# Antibody design against an Asp23/Gls24 family envelope stress response protein

The target, from Pseudarthrobacter (possibly a single domain of the protein): MTEALVPQPGRTQVPAGLAAQLQEAVLAVDGVSATYPARPLRQVMAAVAKEPVPHIDVVPSDDGLRVTARIGVAADNGPDVARSVAGAIRSHLAPQPVQVHVVIVTMAPSGNG

The starting antibody Fv, numbered sequentially along each chain: VH: DVQLQESGPGLVKPSQSLSLTCSVTGYSITSGGDWNWIRQFPGNKLEWMGYINFQGITLYNPSLKNRVSITRDTSKNQFFLKLNSVTAEDTARYYCTRAEEGSVYWGQGTLVTVSA VL: DIVMTQSQKFMSTSVGDRVSITCKASQNVLTFLAWYQQKPGQSPKLLIYSATRRHTGVPDRFTGSGSGTDFTLTINNMKSEDLADYFCQQFFSSPRTFGAGTKLELK

The two are predicted to dock like this:
């Protein structure tokens, strides 16, 4: 689905403060080396508007909230790190029901933080 | 069934630290959720103090100005509150809670009085 | 900090009545709003989470509504066992904050 700035503005009613707090929580998880900006279109829009690009994408959904985090992993078990990231996001938002998607963008062996 | 029970000294002198333990049964503190400390002042005002989550990540209320520390002992299934440099204004009933999707459970609370 | 305002500190009501308790957030909190019931001498209990969802075991006479900044807890068919303090809490942003409470009294 192509961007739809006018007909369906993304539910950006989520204040930047929440996304920033979630990013901090994600970065604090063992094995996470970095977070990455959400979609390429959002990166272009933020650059044009001279605004920070949100790394944690938070979008209302039919049944609650959908959160997407794109992470770099410095650990031997990327899936375990991804599960921990999802748990940290759910902890931060509890008791709100949320759908969490974690995407591993980069991966490196353990032994570096 | 998750049960949370607070314990610790009920009387603390000003300028000292208060230390409380939350003992958890029926659920492992490493299995999920966030494990909070919340206090209720005389007059019923509630203040969230912070949490330690199931992974050991902490988050604190900035109003406590780094006086607060929350830790855990996973082998005993307990988590702890330490509040430094207390004054009479820290007199409150202290609760530990578990928050998880769709669920928040509270302990019974323990009264802590700060008095000379 | 997001300030949660419960403008009514006390409310008098009768058994069988419909009672509405309001809570206003100083910023948009979406539906990240919980309601708690606290009876005298007891710890708070979760009634409603996500603004409208009843916690397990909560009678269906308790209904939550609203989103954004304006929220309401409604008790239909008020019962004497519903005499309590009621608090709202936002968990949208840290620090999580509570309203000052509304005490429900029987008249």
């Amino acid at each position: 689905m192509t961007e739809a700035l006018v007909p369906q503005p993304g539910r950006t009613q989520v204040p930047a403060g929440l996304a920033a707090q979630l990013q901090e929580a994600v970065l604090a998880v063992d094995g996470v080396s970095a977070t990455y900006p959400a979609r390429p279109l959002r990166q272009v829009m933020a650059a044009v508007a001279k605004e920070p690009v949100p790394h944690i994408d938070v979008v209302p959904s039919d049944d609650g909230l959908r959160v997407t985090a794109r992470i770099g992993v410095a650990a031997d078990n990327g899936p375990d790190v991804a599960r921990s990231v999802a748990g940290a996001i759910r902890s931060h938002l509890a008791p709100q029901p949320v759908q969490v998607h974690v995407v591993i963008v980069t991966m490196a062996p353990s032994g570096n933080g | 069934d998750v049960q949370l029970q607070e314990s610790g000294p009920g009387l603390v002198k000003p300028s000292q630290s208060l230390s409380l333990t939350c003992s958890v049964t029926g659920y492992s503190i490493t299995s999920g959720g966030d494990w909070n400390w919340i206090r209720q002042f005389p007059g019923n005002k509630l203040e969230w103090m912070g949490y330690i989550n199931f992974q050991g990540i902490t988050l604190y209320n900035p109003s406590l100005k780094n006086r607060v520390s929350i830790t855990r002992d996973t082998s005993k299934n307990q988590f702890f509150l330490k509040l430094n440099s207390v004054t009479a204004e820290d007199t409150a009933r202290y609760y530990c809670t578990r928050a998880e999707e769709g669920s928040v459970y509270w302990g019974q609370g323990t009264l802590v009085t700060v008095s000379a | 900090d997001i300030v949660m305002t419960q403008s009514q500190k006390f409310m008098s009501t009768s058994v069988g009545d419909r009672v509405s308790i309001t809570c206003k957030a100083s910023q948009n909190v979406l539906t990240f709003l919980a309601w708690y019931q606290q009876k005298p001498g007891q710890s708070p209990k979760l009634l409603i989470y996500s603004a409208t969802r009843r916690h397990t075991g909560v009678p269906d006479r308790f209904t939550g509504s609203g989103s954004g900044t304006d929220f309401t807890l409604t008790i239909n068919n008020m019962k004497s066992e519903d005499l309590a303090d009621y608090f709202c809490q936002q968990f949208f942003s840290s620090p999580r904050t509570f309203g000052a409470g509304t005490k429900l009294e029987l008249k």

All structures and binding outcomes here are computed predictions, and none has been measured.

## The heavy and light CDR loops

Design 1: what do heavy G33D + I57V do? Heavy G33, in CDR-H1, grazes target S91, and heavy I57, in CDR-H2, rests against target V29.

Result: The design is far inferior to the start by the score, with no reliable pose predicted. A charged side chain may fit poorly in place of glycine, or the shorter valine may lose packing, but the two effects cannot be separated.

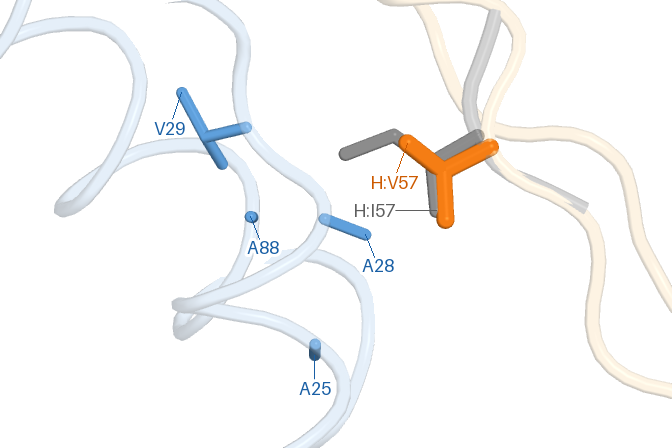
Heavy I57V near target A25, A28, V29 and A88, with the old side chain gray, the new one orange and target residues blue. Only one of the repeated predictions is pictured each time, with dashes for its possible hydrogen bonds; only those that persist from model to model count as bonds in the text.

Design 2: how does light R53F fare? In CDR-L2, light R53 hydrogen-bonds to the backbone of target D63 and lies against target P97.

Result: By the score it is inferior, and the model cannot place the antibody with confidence. Phenylalanine could pack against proline but cannot donate a side-chain hydrogen bond, so the lost polar link is a likely cost.

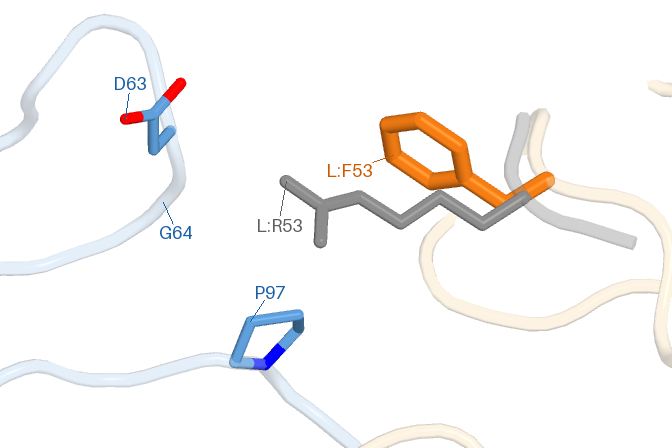
Light R53F with target D63, G64 and P97.

Design 3: what happens with heavy D34Y? Heavy D34, in CDR-H1, sits against S91 on a target helix.

Result: This design is inferior by the score, and its pose is uncertain. Tyrosine is much larger than aspartate and probably crowds the helix.

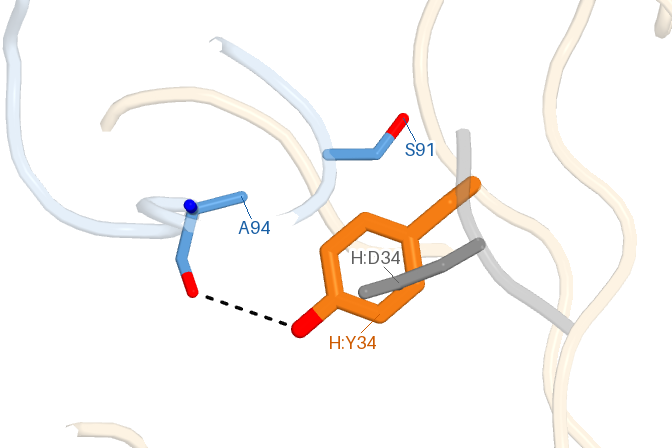
Heavy D34Y beside target S91 and A94.

Design 4: what follows from heavy G102S + light F32K + light S93A? Heavy G102, in CDR-H3, shares a backbone hydrogen bond with target P95. Light F32, in CDR-L1, covers target L65, L93 and Q96, while light S93, in CDR-L3, brushes target Q21.

Result: The combination is far inferior by the score and yields no dependable pose. Placing a lysine charge against two leucines is a plausible cause, though either of the other edits could contribute.

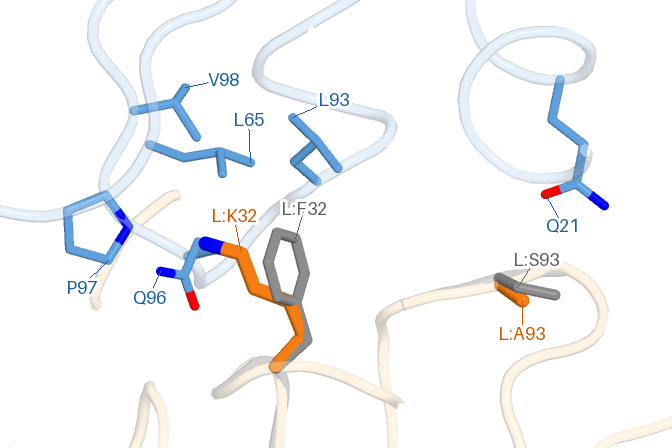
Light F32K + S93A laid onto the earlier design's pose, with target Q21, L65, L93, Q96, P97 and V98.

Design 5: what about light F32M + S93H? Again, light F32 lies on target L65, L93 and Q96, and light S93 only just reaches target Q21.

Result: The pair is superior by the score, and both edits enter the working design. Light M32 keeps target L65 and Q96 but lets go of target L93, while light H93 packs against target G17 and Q21. Methionine preserves a nonpolar surface and histidine reaches farther than serine, so either may help.

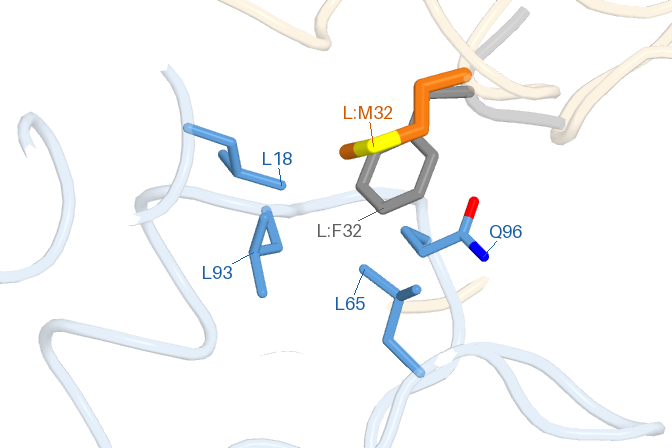
Light F32M among target L18, L65, L93 and Q96.

Design 6: how do heavy G33F + light Y49R + light S94T compare? Heavy G33 skims target S91. Light Y49, a framework residue, lies against target P95 and P97, and the backbone of light S94, in CDR-L3, hydrogen-bonds to target Q21.

Result: The score marks this as far inferior to the working design, and no trustworthy pose emerges. Bulk at heavy 33 or the loss of an aromatic face against the prolines could be responsible, but no edit is isolated.

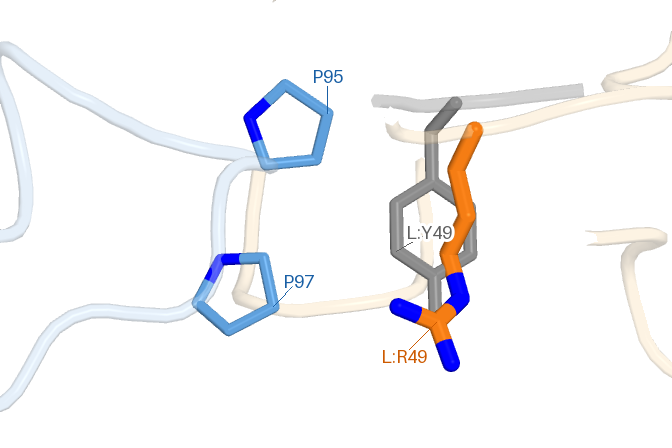
Light Y49R next to target P95 and P97.

## The heavy chain along the helix bearing target S91

Design 7: what comes of heavy D34G + F54W + I57T? Heavy D34 contacts target S91, while in CDR-H2, heavy F54 covers target G87 and heavy I57 meets target V29.

Result: It is about level by the score, so the working design stays. Heavy W54 still covers target G87, where the absence of a side chain leaves room for a ring. Heavy G34 hardly reaches target S91 and heavy T57 has no lasting contact, but heavy Y51 now packs against target H92. Gains and losses may cancel.

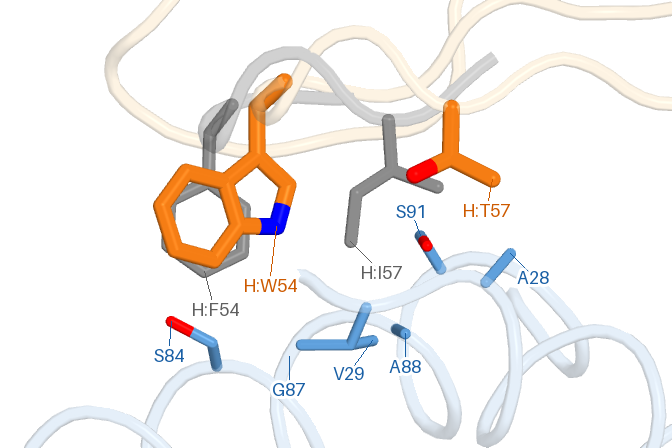
Heavy F54W + I57T with target A28, V29, S84, G87, A88 and S91.

Design 8: what is the effect of heavy Y51R? In the working design, this CDR-H2 tyrosine makes only glancing contact with target H92.

Result: By the score the design is far superior, and heavy R51 is carried forward. The arginine itself only brushes target S91 and H92. Nearby, heavy D34 gains a hydrogen bond to target S91, and heavy Q55 shifts its packing from target S84 to A88. The benefit may be indirect, since arginine's own contacts do not explain it.

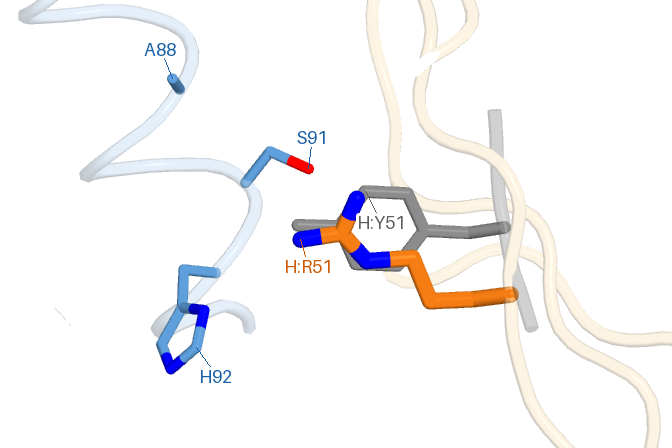
Heavy Y51R near target A88, S91 and H92.

Design 9: what does heavy G33A do? The glycine lies just within reach of target S91.

Result: The score is essentially unchanged, and the edit is not kept. Alanine grazes target S91 too. Elsewhere, light R53 picks up packing on target P97 and light F92 loses target V14. A methyl group seems to fit here without adding much.

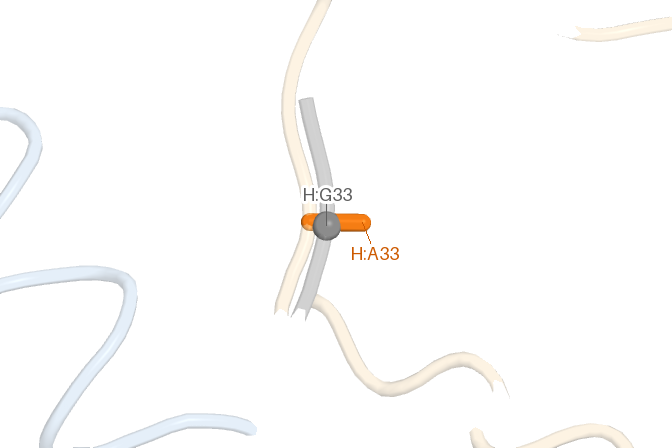
Heavy G33A, with no target residue close enough to be drawn.

## The target's proline loop and the surfaces around it

Design 10: where do heavy D34P + heavy G102L + light Y49F lead? Heavy D34 hydrogen-bonds to target S91, heavy G102 bonds backbone to backbone with target P95, and light Y49 packs against target P95 and P97.

Result: This set is far inferior by the score. Heavy P34 touches target S91 without a hydrogen bond, and light F49 retains only faint contact with target P95. Heavy L102 keeps the backbone bond and adds target P97. Heavy A99 gains target A94, but heavy N53 and Q55 lose their packing on target S91 and A88. The looser hold on both helix and prolines probably outweighs the additions.

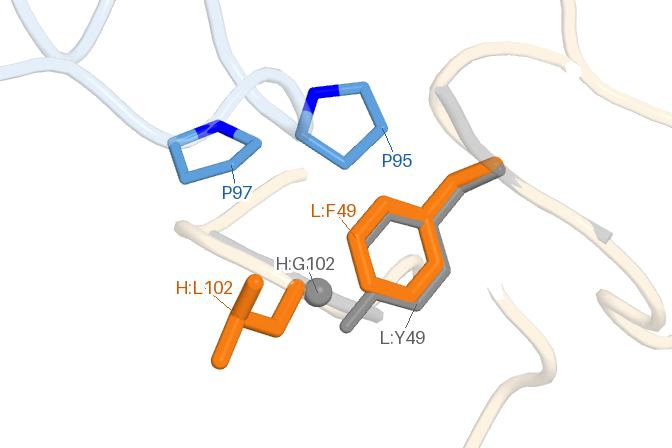
Heavy G102L + light Y49F beside target P95 and P97.

Design 11: how do heavy D34N + heavy I57P + light F92I perform? Heavy D34 bonds to target S91, and heavy I57 skims target A28 and V29. Light F92, in CDR-L3, spans target V14, P15 and L18.

Result: Against the working design, it is far inferior by the score. Heavy N34 keeps the hydrogen bond, heavy P57 meets target A28, and light I92 no longer reaches target V14. Contacts appear elsewhere, including a backbone bond from heavy G33 to target S91, but light H93 loses its packing on target Q21 and light R96 its bond to target A94. The smaller side chain at light 92 or a proline-strained CDR-H2 may be responsible.

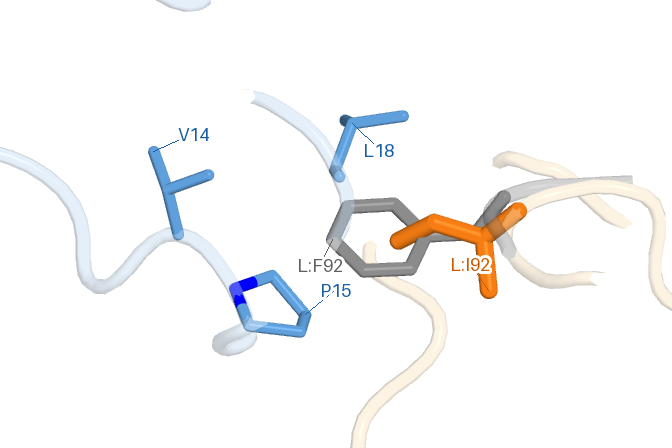
Light F92I with target V14, P15 and L18.

Design 12: what happens with heavy E101M + light N28W? Heavy E101, in CDR-H3, rests on target P97, and light N28, in CDR-L1, is at the edge of target P15.

Result: The pair proves far inferior by the score. Heavy M101 still meets target P97, and light W28 packs against target R11 and P15, so the contacts do not explain the drop. Losing the negative charge might matter, since heavy E101 forms a salt bridge with target R90 in the starting design.

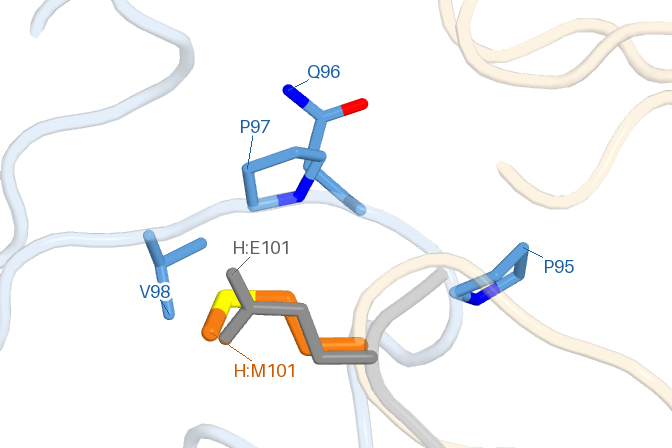
Heavy E101M alongside target P95, Q96, P97 and V98.

Design 13: what about heavy I57L + heavy E101W + light Y49W? Heavy I57 lightly touches target A28 and V29, heavy E101 contacts target P97, and light Y49 lies on target P95 and P97.

Result: By the score this is far inferior, and the model settles on no convincing pose. Two tryptophans may overcrowd the proline loop, and the glutamate's charge is again gone, though the leucine cannot be ruled out.

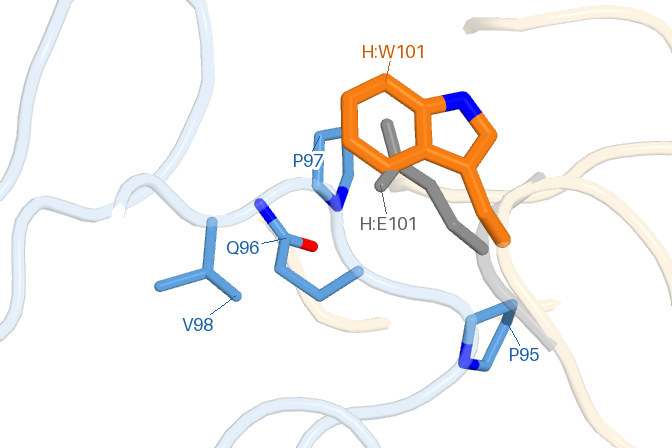
Heavy E101W by target P95, Q96, P97 and V98.

## The surface around target H92

Design 14: what do light F91H + R96L do? In CDR-L3, light F91 packs against target P95 and Q96, and light R96 hydrogen-bonds to the backbone of target H92 and A94.

Result: The design roughly ties by the score, and neither edit is kept. Light H91 holds the same contacts, suggesting that another flat ring can serve. Light L96 has no persistent contact, so the arginine's bonds appear dispensable, at least alongside this histidine.

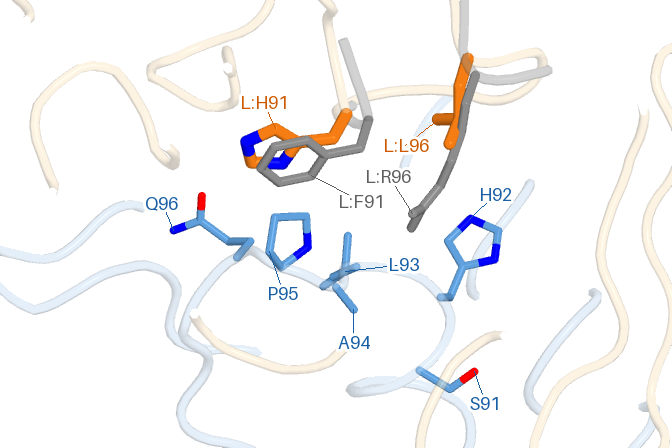
Light F91H + R96L with target S91, H92, L93, A94, P95 and Q96.

Design 15: how do heavy D34S + R51Y + L59F fare? Heavy D34 hydrogen-bonds to target S91, heavy R51 brushes target S91 and H92, and heavy L59, in CDR-H2, scarcely reaches target H92.

Result: It is superior by the score and becomes the working design. Heavy S34 packs against target S91 and bonds to its backbone. The restored heavy Y51 both packs on and hydrogen-bonds to target H92, and heavy F59 spreads across target Q21, E24, A25 and H92. Heavy A99 gains target A94, while heavy N53 stops packing on target S91. The phenylalanine plausibly bridges two helices, but credit belongs to the set. Given design 8, the preferred residue at heavy 51 seems to depend on its neighbors.

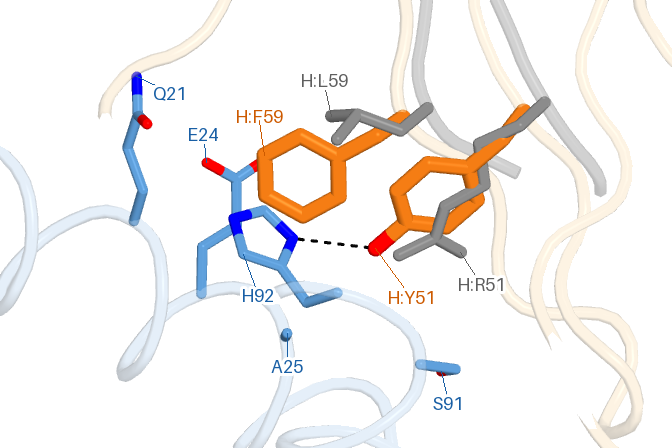
Heavy L59F + R51Y with target Q21, E24, A25, S91 and H92.

## What this target wants from a binder

Design 15 is the best overall, far superior to the start by the score and with a confidently predicted interface. It carries heavy D34S + L59F and light F32M + S93H.

Its sequence: VH: DVQLQESGPGLVKPSQSLSLTCSVTGYSITSGGSWNWIRQFPGNKLEWMGYINFQGITFYNPSLKNRVSITRDTSKNQFFLKLNSVTAEDTARYYCTRAEEGSVYWGQGTLVTVSA VL: DIVMTQSQKFMSTSVGDRVSITCKASQNVLTMLAWYQQKPGQSPKLLIYSATRRHTGVPDRFTGSGSGTDFTLTINNMKSEDLADYFCQQFFHSPRTFGAGTKLELK

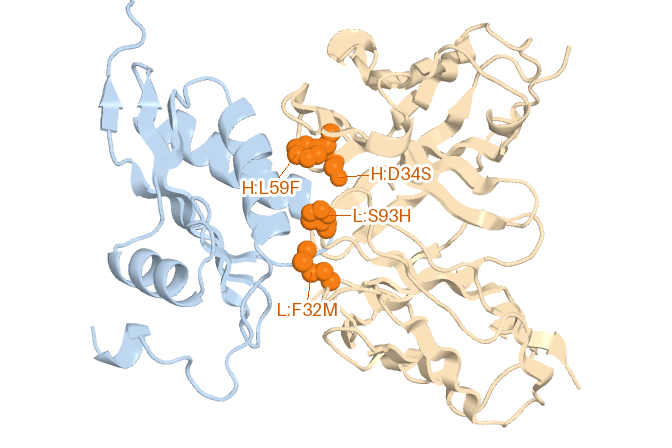
The whole final complex, with the target pale blue, the binder pale orange and side chains that differ from the start as orange spheres.

Around target S91 and H92, the predictions favor a small hydrogen-bonding residue at heavy 34 together with tyrosine at heavy 51 and phenylalanine at heavy 59. With aspartate and leucine at heavy 34 and 59, they prefer arginine at heavy 51. Glycine or alanine suits heavy 33, and an aromatic ring at heavy 54 covers target G87.

At the target's P95–P97 loop, they favor keeping light Y49, heavy E101 and heavy G102, with a ring at light 91 and arginine at light 53 to reach the target D63 backbone. The target's nonpolar patches are matched by methionine at light 32 and phenylalanine at light 92, while histidine at light 93 packs on and hydrogen-bonds to target Q21.

The predictions disfavor tyrosine at heavy 34 and phenylalanine at light 53, each tested alone. On evidence from combined edits only, they also argue against bulk or charge at heavy 33, lysine at light 32, proline at heavy 34 or 57, and replacing light Y49 or heavy E101.